# Swaps in a nanobody against a DUF86 domain-containing protein

The target is a DUF86 domain-containing protein from Geminicoccus.

Target sequence: MTAPRDITIWLQDIQDATNEALHFLGAVDLEHYLSDRMRCLAVERLLLLIGDAALKAGQQDPAAMETLRDLPKIVALRNRIANGYWLTDHHLVHGLAERVLPDLLTDLQRLLERIDAGRAESRYEAGETQPD

Starting nanobody binder, numbered sequentially: QVQLQESGGGLVQPGGSLRLSCAASGDISNIKRVGWYRQAPGHQRELVAVKIGRGFTNYTESVKGRFTISRDNARKMVYLQMNSLKPEDTAVYYCNALEYVSPPSSGDGSSYWGQGTQVTVSS

Predicted starting complex, target first:
Amino acid sequence: MTAPRDITIWLQDIQDATNEALHFLGAVDLEHYLSDRMRCLAVERLLLLIGDAALKAGQQDPAAMETLRDLPKIVALRNRIANGYWLTDHHLVHGLAERVLPDLLTDLQRLLERIDAGRAESRYEAGETQPD
Amino acid sequence: QVQLQESGGGLVQPGGSLRLSCAASGDISNIKRVGWYRQAPGHQRELVAVKIGRGFTNYTESVKGRFTISRDNARKMVYLQMNSLKPEDTAVYYCNALEYVSPPSSGDGSSYWGQGTQVTVSS
């Protein structure tokens, strides 16, 4: 591996995968979701991506990741999917994902905004960026 | 237990606007997903708009930029603002809410539907 990835790249990956999962979940009602195996598997794949990116981001900045209060629930759901592929309960996945992912998306946006504000403040104090 | 009642449908000319309202009664504290669906004669019911929590909204492609879903938890209301209406928007519009149980049960909670409100767009 080369230099460590910027944590905001991991957070943006989580945000993008979360948005995409919510699009698949929200495009149909529950009955149609449960009958659409490709959609179910796409959501589950995205949850695996979210969980993996969250673990990597947590290695870089555990304190920042603690502000994502629902993230442990997503990691737990990811582990359940990884361990029970042929027995995956699509009802359970749908309900937990819709319960948790929208709030995660909101918390991610707030975290990214705080990181950006902190970096802009540091540049200002070092004389790199001047407010108008 | 939640009950939903739509209102605001009617007859409108192409290019016109309507605002659909959906009044919820009962305990809405576990409702994370609200949506609007529509069904035209001879067609399957299709999603129009969905709002999941505070961070996610989505629309079927044919209504993007014209329709806006919103939710007012204090008034227990869900709205669908429909602008630039077209004849192909003619349908019965249904409000939908999905309640999640914690911990999860054998079902994913309860899905609640209104009775529908007719929207007719014709010249």

All structures and binding effects described here are predicted, not measured.

## Round 1: Pro104Phe

Binder Pro104, in CDR3, rests against target Leu92 and Leu96. What does Pro104Phe do to predicted binding?

Result: It impairs predicted binding, so the parent stays. No reliable pose emerges; phenylalanine may be too bulky, or the loop may need proline's rigidity.

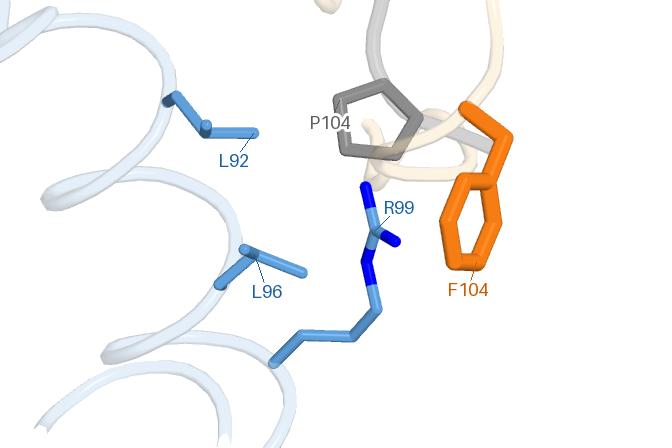
Pro104Phe overlaid on the parent's pose near target Leu92, Leu96 and Arg99, with the old side chain gray, the new orange and target residues blue. These views use one predicted model apiece and draw its polar contacts as dashes; the text goes by what most predictions agree on, which may be fewer bonds.

## Round 2: Gly53Tyr and Gly55Pro

Both binder CDR2 glycines graze target Pro102, and Gly55 also brushes target Leu105 and Thr106. Is the variant with Gly53Tyr and Gly55Pro expected to bind less well than the parent?

Result: Yes, weaker binding is predicted. The pose is uncertain, and neither swap can be blamed individually.

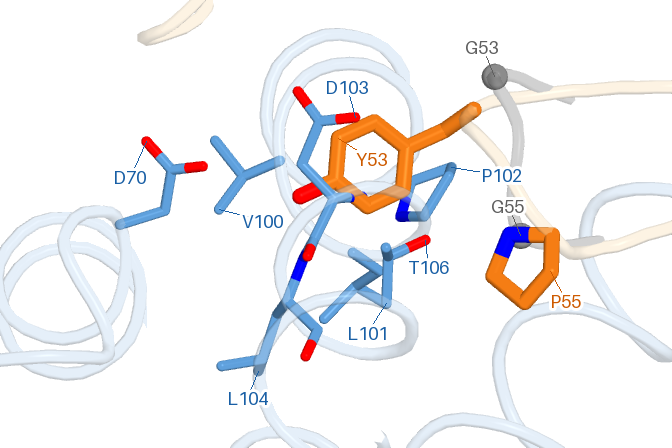
Gly53Tyr and Gly55Pro overlaid on the parent's pose near target Pro102, Asp103 and Thr106.

## Round 3: Lys32Arg and Val101Ala

Binder Lys32 (CDR1) and Val101 (CDR3) scarcely reach target Arg99. Are Lys32Arg and Val101Ala together a help, a hindrance or neither?

Result: A large predicted help, and both are carried forward. Arg32 lies against target Glu98, and Ala101's backbone hydrogen-bonds to target Arg99. Binder Tyr37 and Trp113 gain contact with target Val28 and Asp29 respectively, while binder Tyr100 leaves target Gly95 and Glu98. Arginine's reach may suit the glutamate, but the credit cannot be divided.

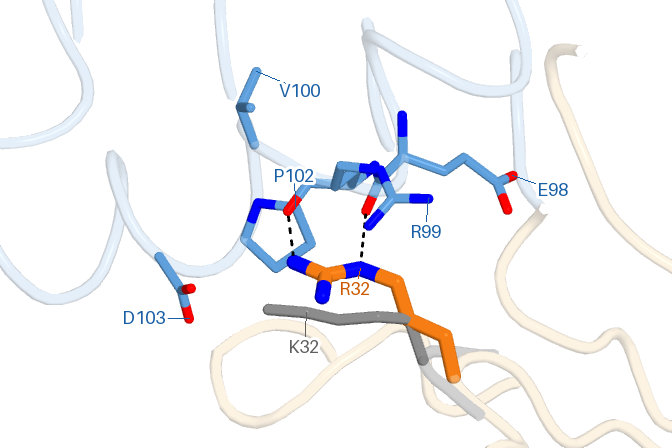
Lys32Arg beside target Glu98 and Arg99.

## Round 4: Gly55Ser

Binder Gly55 skims target Pro102, Leu105 and Thr106. Is Gly55Ser enhancing, neutral or detrimental for computed affinity?

Result: Enhancing, by prediction, and it joins the parent. Ser55 hydrogen-bonds to target Thr106 and the backbone of target Pro102. A small hydroxyl side chain seems to fit against this helix.

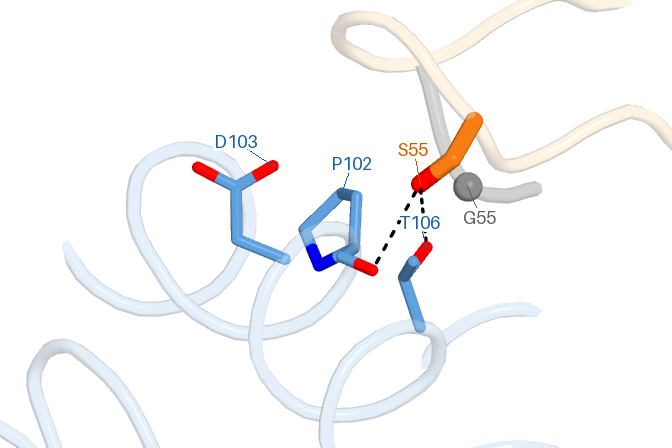
Gly55Ser beside target Pro102, Asp103 and Thr106.

## Round 5: Ile52Leu

Binder Ile52, in CDR2, nestles against target Leu22, Glu98 and Pro102. Does Ile52Leu bring stronger predicted binding than the parent's?

Result: No, modelled binding weakens sharply, with no dependable pose. Leucine is equally large and also hydrophobic, so the position of the branch probably matters.

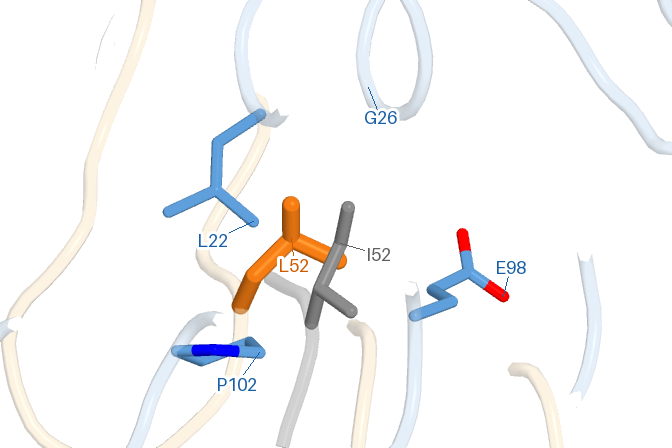
Ile52Leu among target Leu22, Glu98 and Pro102.

## Round 6: Ile52Leu and Phe56Ile

In the binder's CDR2, Phe56 shares target Leu22 and Pro102 with Ile52 and also meets target His23. Suppose Ile52Leu and Phe56Ile are present: is this expected to be a poorer binder?

Result: Yes, a far poorer one is predicted, and its placement is unresolved. Ile52Leu is already costly alone, so the effect of Phe56Ile is unknown.

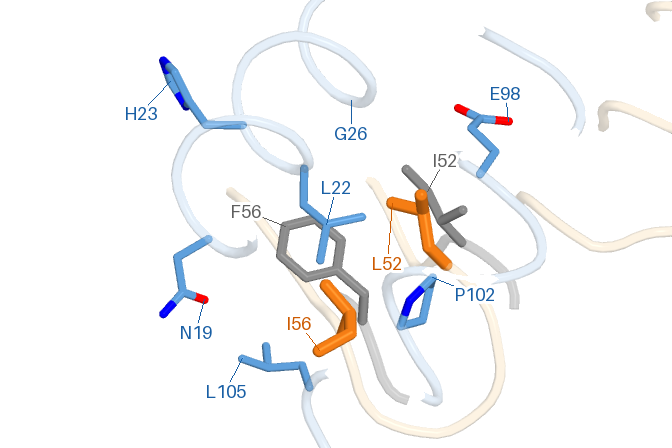
Ile52Leu and Phe56Ile near target Leu22, His23 and Pro102.

## Round 7: Arg33Leu

Binder Arg33, in CDR1, forms a salt bridge with target Glu98 and hydrogen-bonds to the target backbone at Leu25 and Val28. How does Arg33Leu affect modelled binding?

Result: It greatly impairs predicted binding. No trustworthy pose is found, plausibly because leucine offers neither the charge nor the hydrogen-bond donors.

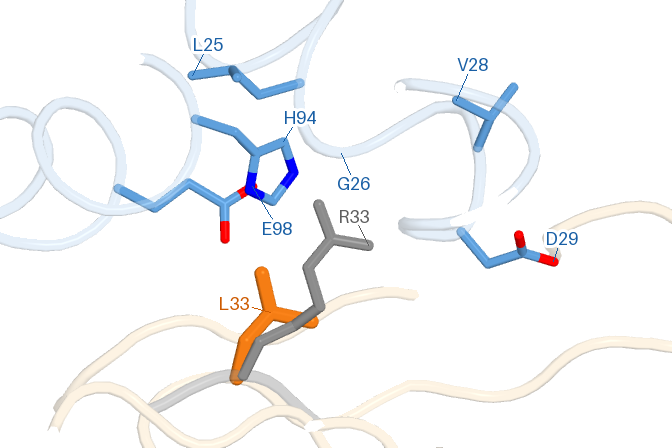
Arg33Leu overlaid on the parent's pose near target Leu25, Val28 and Glu98.

## Round 8: Ile52Glu

Binder Ile52 touches target Leu22, Glu98 and Pro102. Is the Ile52Glu variant predicted to bind less well than the parent?

Result: Yes, much weaker binding is expected. The pose is unsettled, but a carboxylate would likely sit poorly between nonpolar residues and another glutamate.

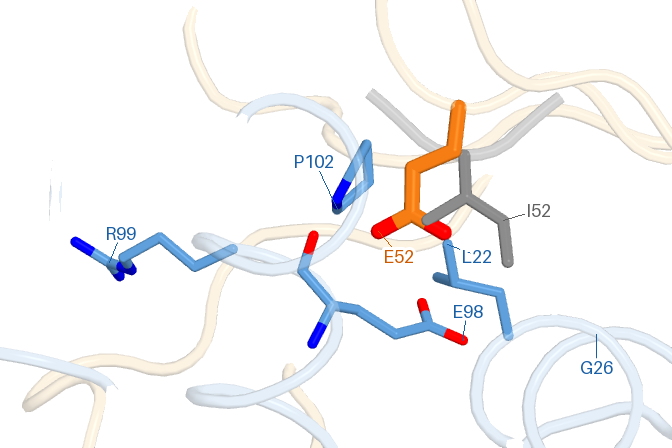
Ile52Glu overlaid on the parent's pose near target Leu22, Glu98 and Pro102.

## Round 9: Asn58Val

Binder Asn58, in CDR2, hydrogen-bonds to target His23. What is the verdict on Asn58Val: help, hindrance or neither?

Result: A major predicted hindrance. The new contacts are unclear, though valine's side chain cannot make that hydrogen bond, which may explain the loss.

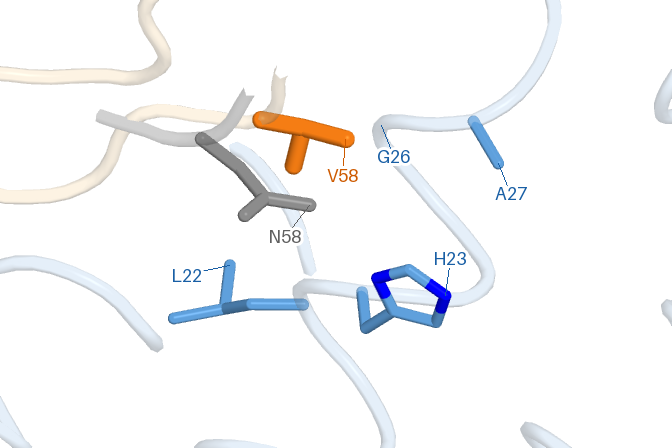
Asn58Val beside target His23, Gly26 and Ala27.

## Round 10: Ile52Arg

Ile52Arg puts a positive charge where the binder's isoleucine meets target Leu22, Glu98 and Pro102. Is this enhancing, neutral or detrimental?

Result: Strongly detrimental to computed affinity, with no convincing pose. Arginine could in principle pair with target Glu98, but the leucine, glutamate and arginine results together suggest a site that needs isoleucine's nonpolar shape.

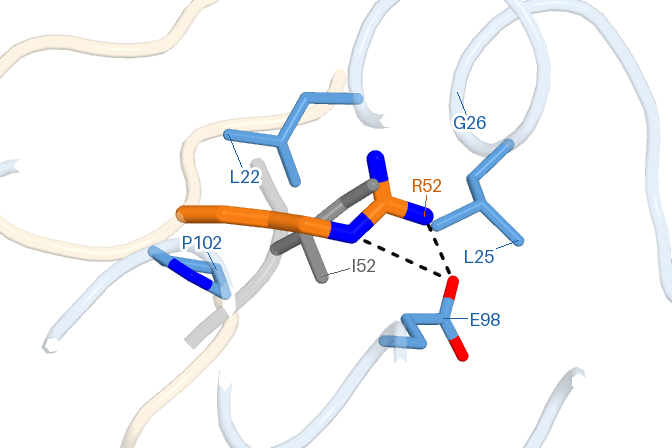
Ile52Arg among target Leu22, Glu98 and Pro102.

## Round 11: Ser55Phe

Binder Ser55 hydrogen-bonds to the target's Thr106 and Pro102 backbone. Does Ser55Phe strengthen computed binding?

Result: No, predicted binding falls steeply, and the binder cannot be placed reliably. Phenylalanine removes the hydroxyl and probably crowds a spot that accommodates glycine or serine.

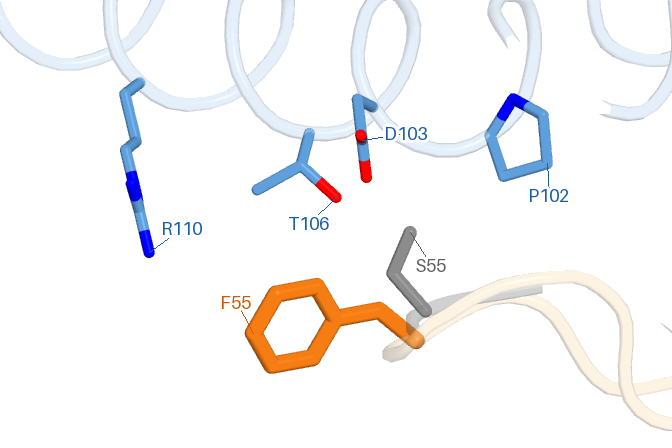
Ser55Phe near target Pro102, Thr106 and Arg110.

## Round 12: Gly53Val and Gly107Leu

Binder Gly53 grazes target Pro102, while binder Gly107, in CDR3, brushes target His91, Leu92 and Gly95. With Gly53Val and Gly107Leu, is the nanobody expected to be a poorer binder?

Result: Yes, a much poorer one in the prediction. The geometry is uncertain; either swap might add unwelcome bulk or restrict its loop.

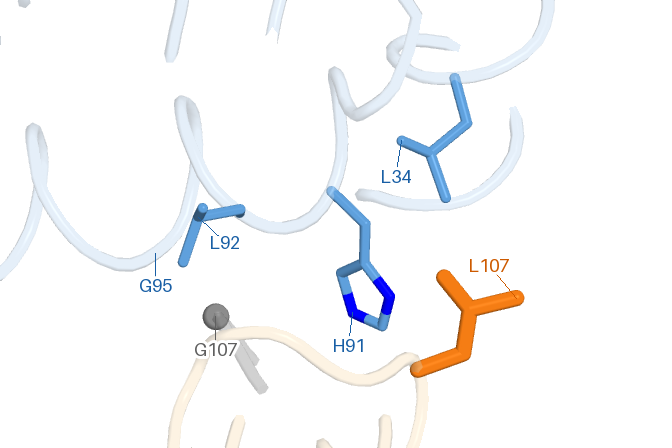
Gly107Leu overlaid on the parent's pose near target His91, Leu92 and Gly95.

## Round 13: Val50His

Binder Val50, in CDR2, sits against target Gly26. What does Val50His mean for predicted binding?

Result: It severely impairs modelled binding, leaving no credible pose. The target's glycine allows a close approach, which a larger, more polar ring may obstruct.

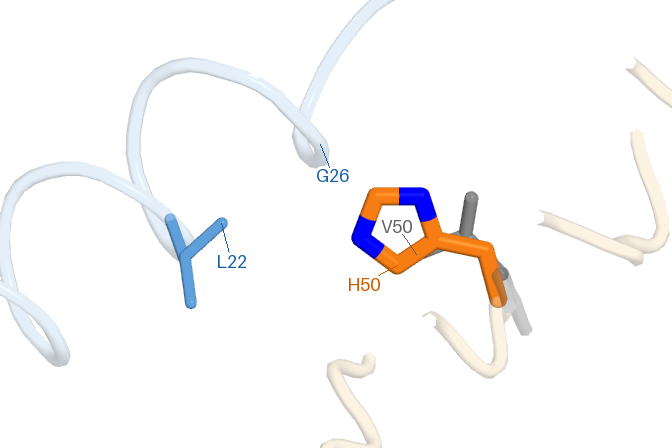
Val50His beside target Leu22 and Gly26.

## Round 14: Arg32Lys and Arg33Phe

Both binder arginines form salt bridges with target Glu98. Arg32 also hydrogen-bonds to target His94, and Arg33 to the target backbone. Is a variant carrying Arg32Lys and Arg33Phe expected to bind less well than the parent?

Result: Yes, far weaker binding is predicted, and the pose is doubtful. Losing Arg33 could suffice, as round 7 suggests, but neither swap is isolated here.

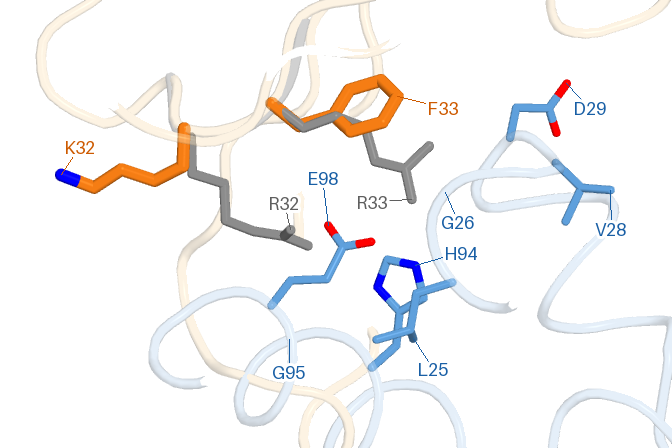
Arg32Lys and Arg33Phe overlaid on the parent's pose near target Leu25, Val28, His94 and Glu98.

## Round 15: Gly107Leu

Binder Gly107 lightly contacts target His91, Leu92 and Gly95. Is Gly107Leu alone a help, a hindrance or neither?

Result: A large predicted hindrance. Leu107's backbone hydrogen-bonds to target His91, binder Tyr100 engages target His94, and binder Arg32 meets target Arg99. However, Arg32 loses its packing and salt bridge with target Glu98, and binder Tyr37 leaves target Val28. The losses apparently outweigh the gains.

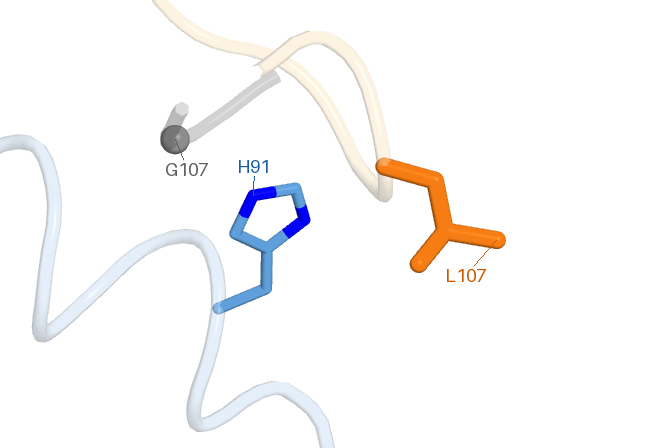
Gly107Leu beside target His91, with the parent overlaid on the new pose.

## Round 16: Arg32Lys and Gly53Tyr

Binder Arg32 engages target His94 and Glu98, while binder Gly53 skims target Pro102. Are Arg32Lys and Gly53Tyr together enhancing, neutral or detrimental?

Result: Highly detrimental to predicted affinity. Lysine may lack arginine's reach, or tyrosine may not fit; with paired swaps and no secure pose, the cause stays open.

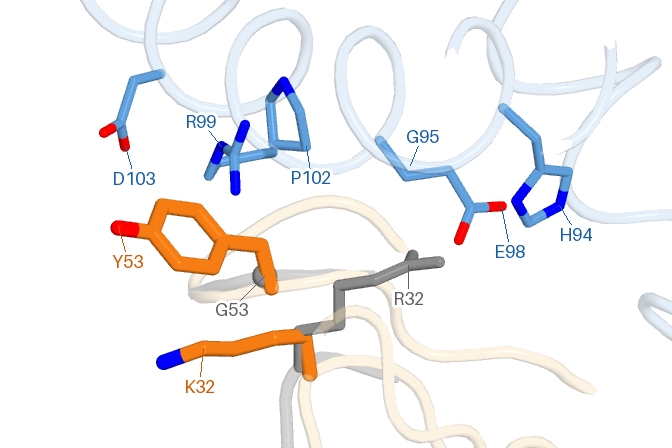
Arg32Lys and Gly53Tyr near target His94, Glu98 and Pro102.

## Round 17: Gly53Lys

Binder Gly53 makes only glancing contact with target Pro102. Does Gly53Lys bring stronger modelled binding than the parent's?

Result: Yes, stronger binding is predicted, and the swap is kept. Lys53 lies along target Arg99 and Pro102, hydrogen-bonds to the former's backbone and forms a salt bridge with target Asp103. Binder Arg33 adds packing against target Glu98, and binder Asp108 trades packing against target His94 for a hydrogen bond to target His91. A flexible chain with a positive tip seems well suited to reaching the aspartate.

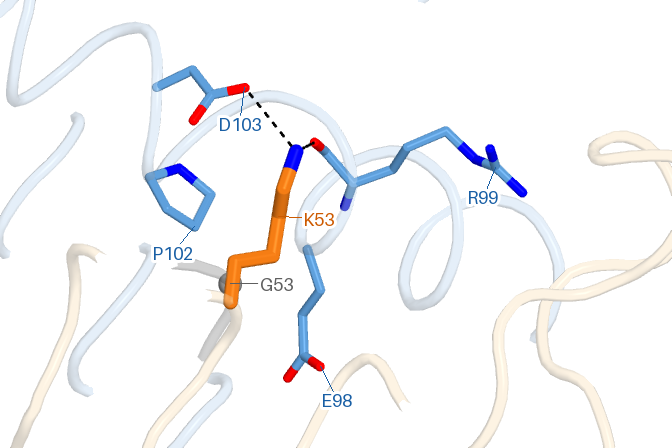
Gly53Lys beside target Arg99, Pro102 and Asp103.

## Round 18: Tyr100Asn

Binder Tyr100, in CDR3, leans on target Arg99. Suppose Tyr100Asn is present: is the binder expected to become poorer?

Result: No, a better one is predicted, and it becomes the parent. Asn100 hardly reaches target Arg99, but binder Arg32 now packs against that arginine and binder Pro104's backbone hydrogen-bonds to it. Hydrogen bonds from binder Ala101 to target Arg99 and binder Asp108 to target His91 disappear. Asparagine's own contacts do not explain the gain; removing the ring may let its neighbors settle.

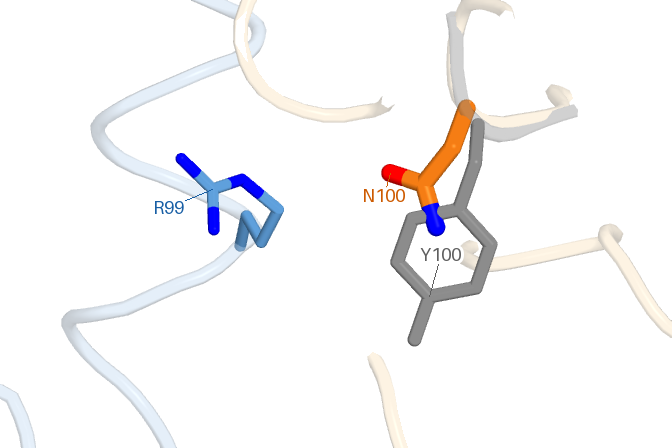
Tyr100Asn beside target Arg99.

## The design with Lys32Arg, Gly53Lys, Gly55Ser, Tyr100Asn and Val101Ala

The best design overall is predicted to bind far better than the starting nanobody, and its interface is modelled with confidence.

Final sequence: QVQLQESGGGLVQPGGSLRLSCAASGDISNIRRVGWYRQAPGHQRELVAVKIKRSFTNYTESVKGRFTISRDNARKMVYLQMNSLKPEDTAVYYCNALENASPPSSGDGSSYWGQGTQVTVSS

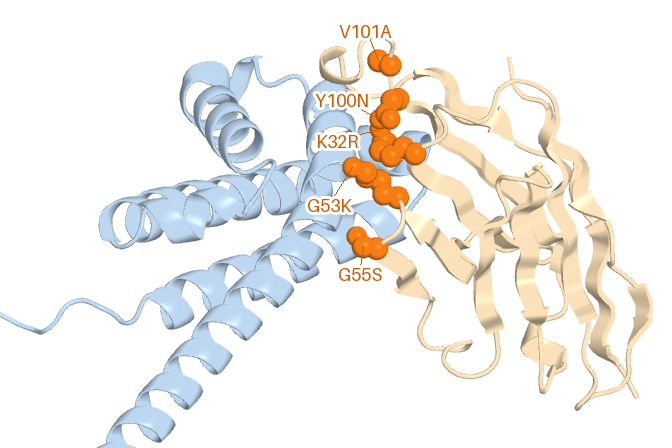
The whole final complex, with the target pale blue, the binder pale orange and side chains that differ from the start as orange spheres.

## What this target wants

The predictions favor positive side chains facing the target's acids: binder Arg32 and Arg33 at target Glu98, and binder Lys53 at target Asp103. Binder framework Arg45 likewise pairs with target Asp29, though no swap tests it.

They also favor closely fitted nonpolar residues in the binder's CDR2: Val50 against target Gly26, and Ile52 against target Glu98 and Pro102. Binder Phe56 packs alongside, but is never changed alone. Small polar residues suit the neighboring positions, with binder Ser55 at target Thr106 and binder Asn58 at target His23. In CDR3, the preference is for Asn100, Pro104 and Gly107.

The predictions argue against reshaping or charging binder Ile52, putting hydrophobic residues in place of Arg33 or Asn58, and placing bulky side chains at binder positions 50, 55, 104 or 107.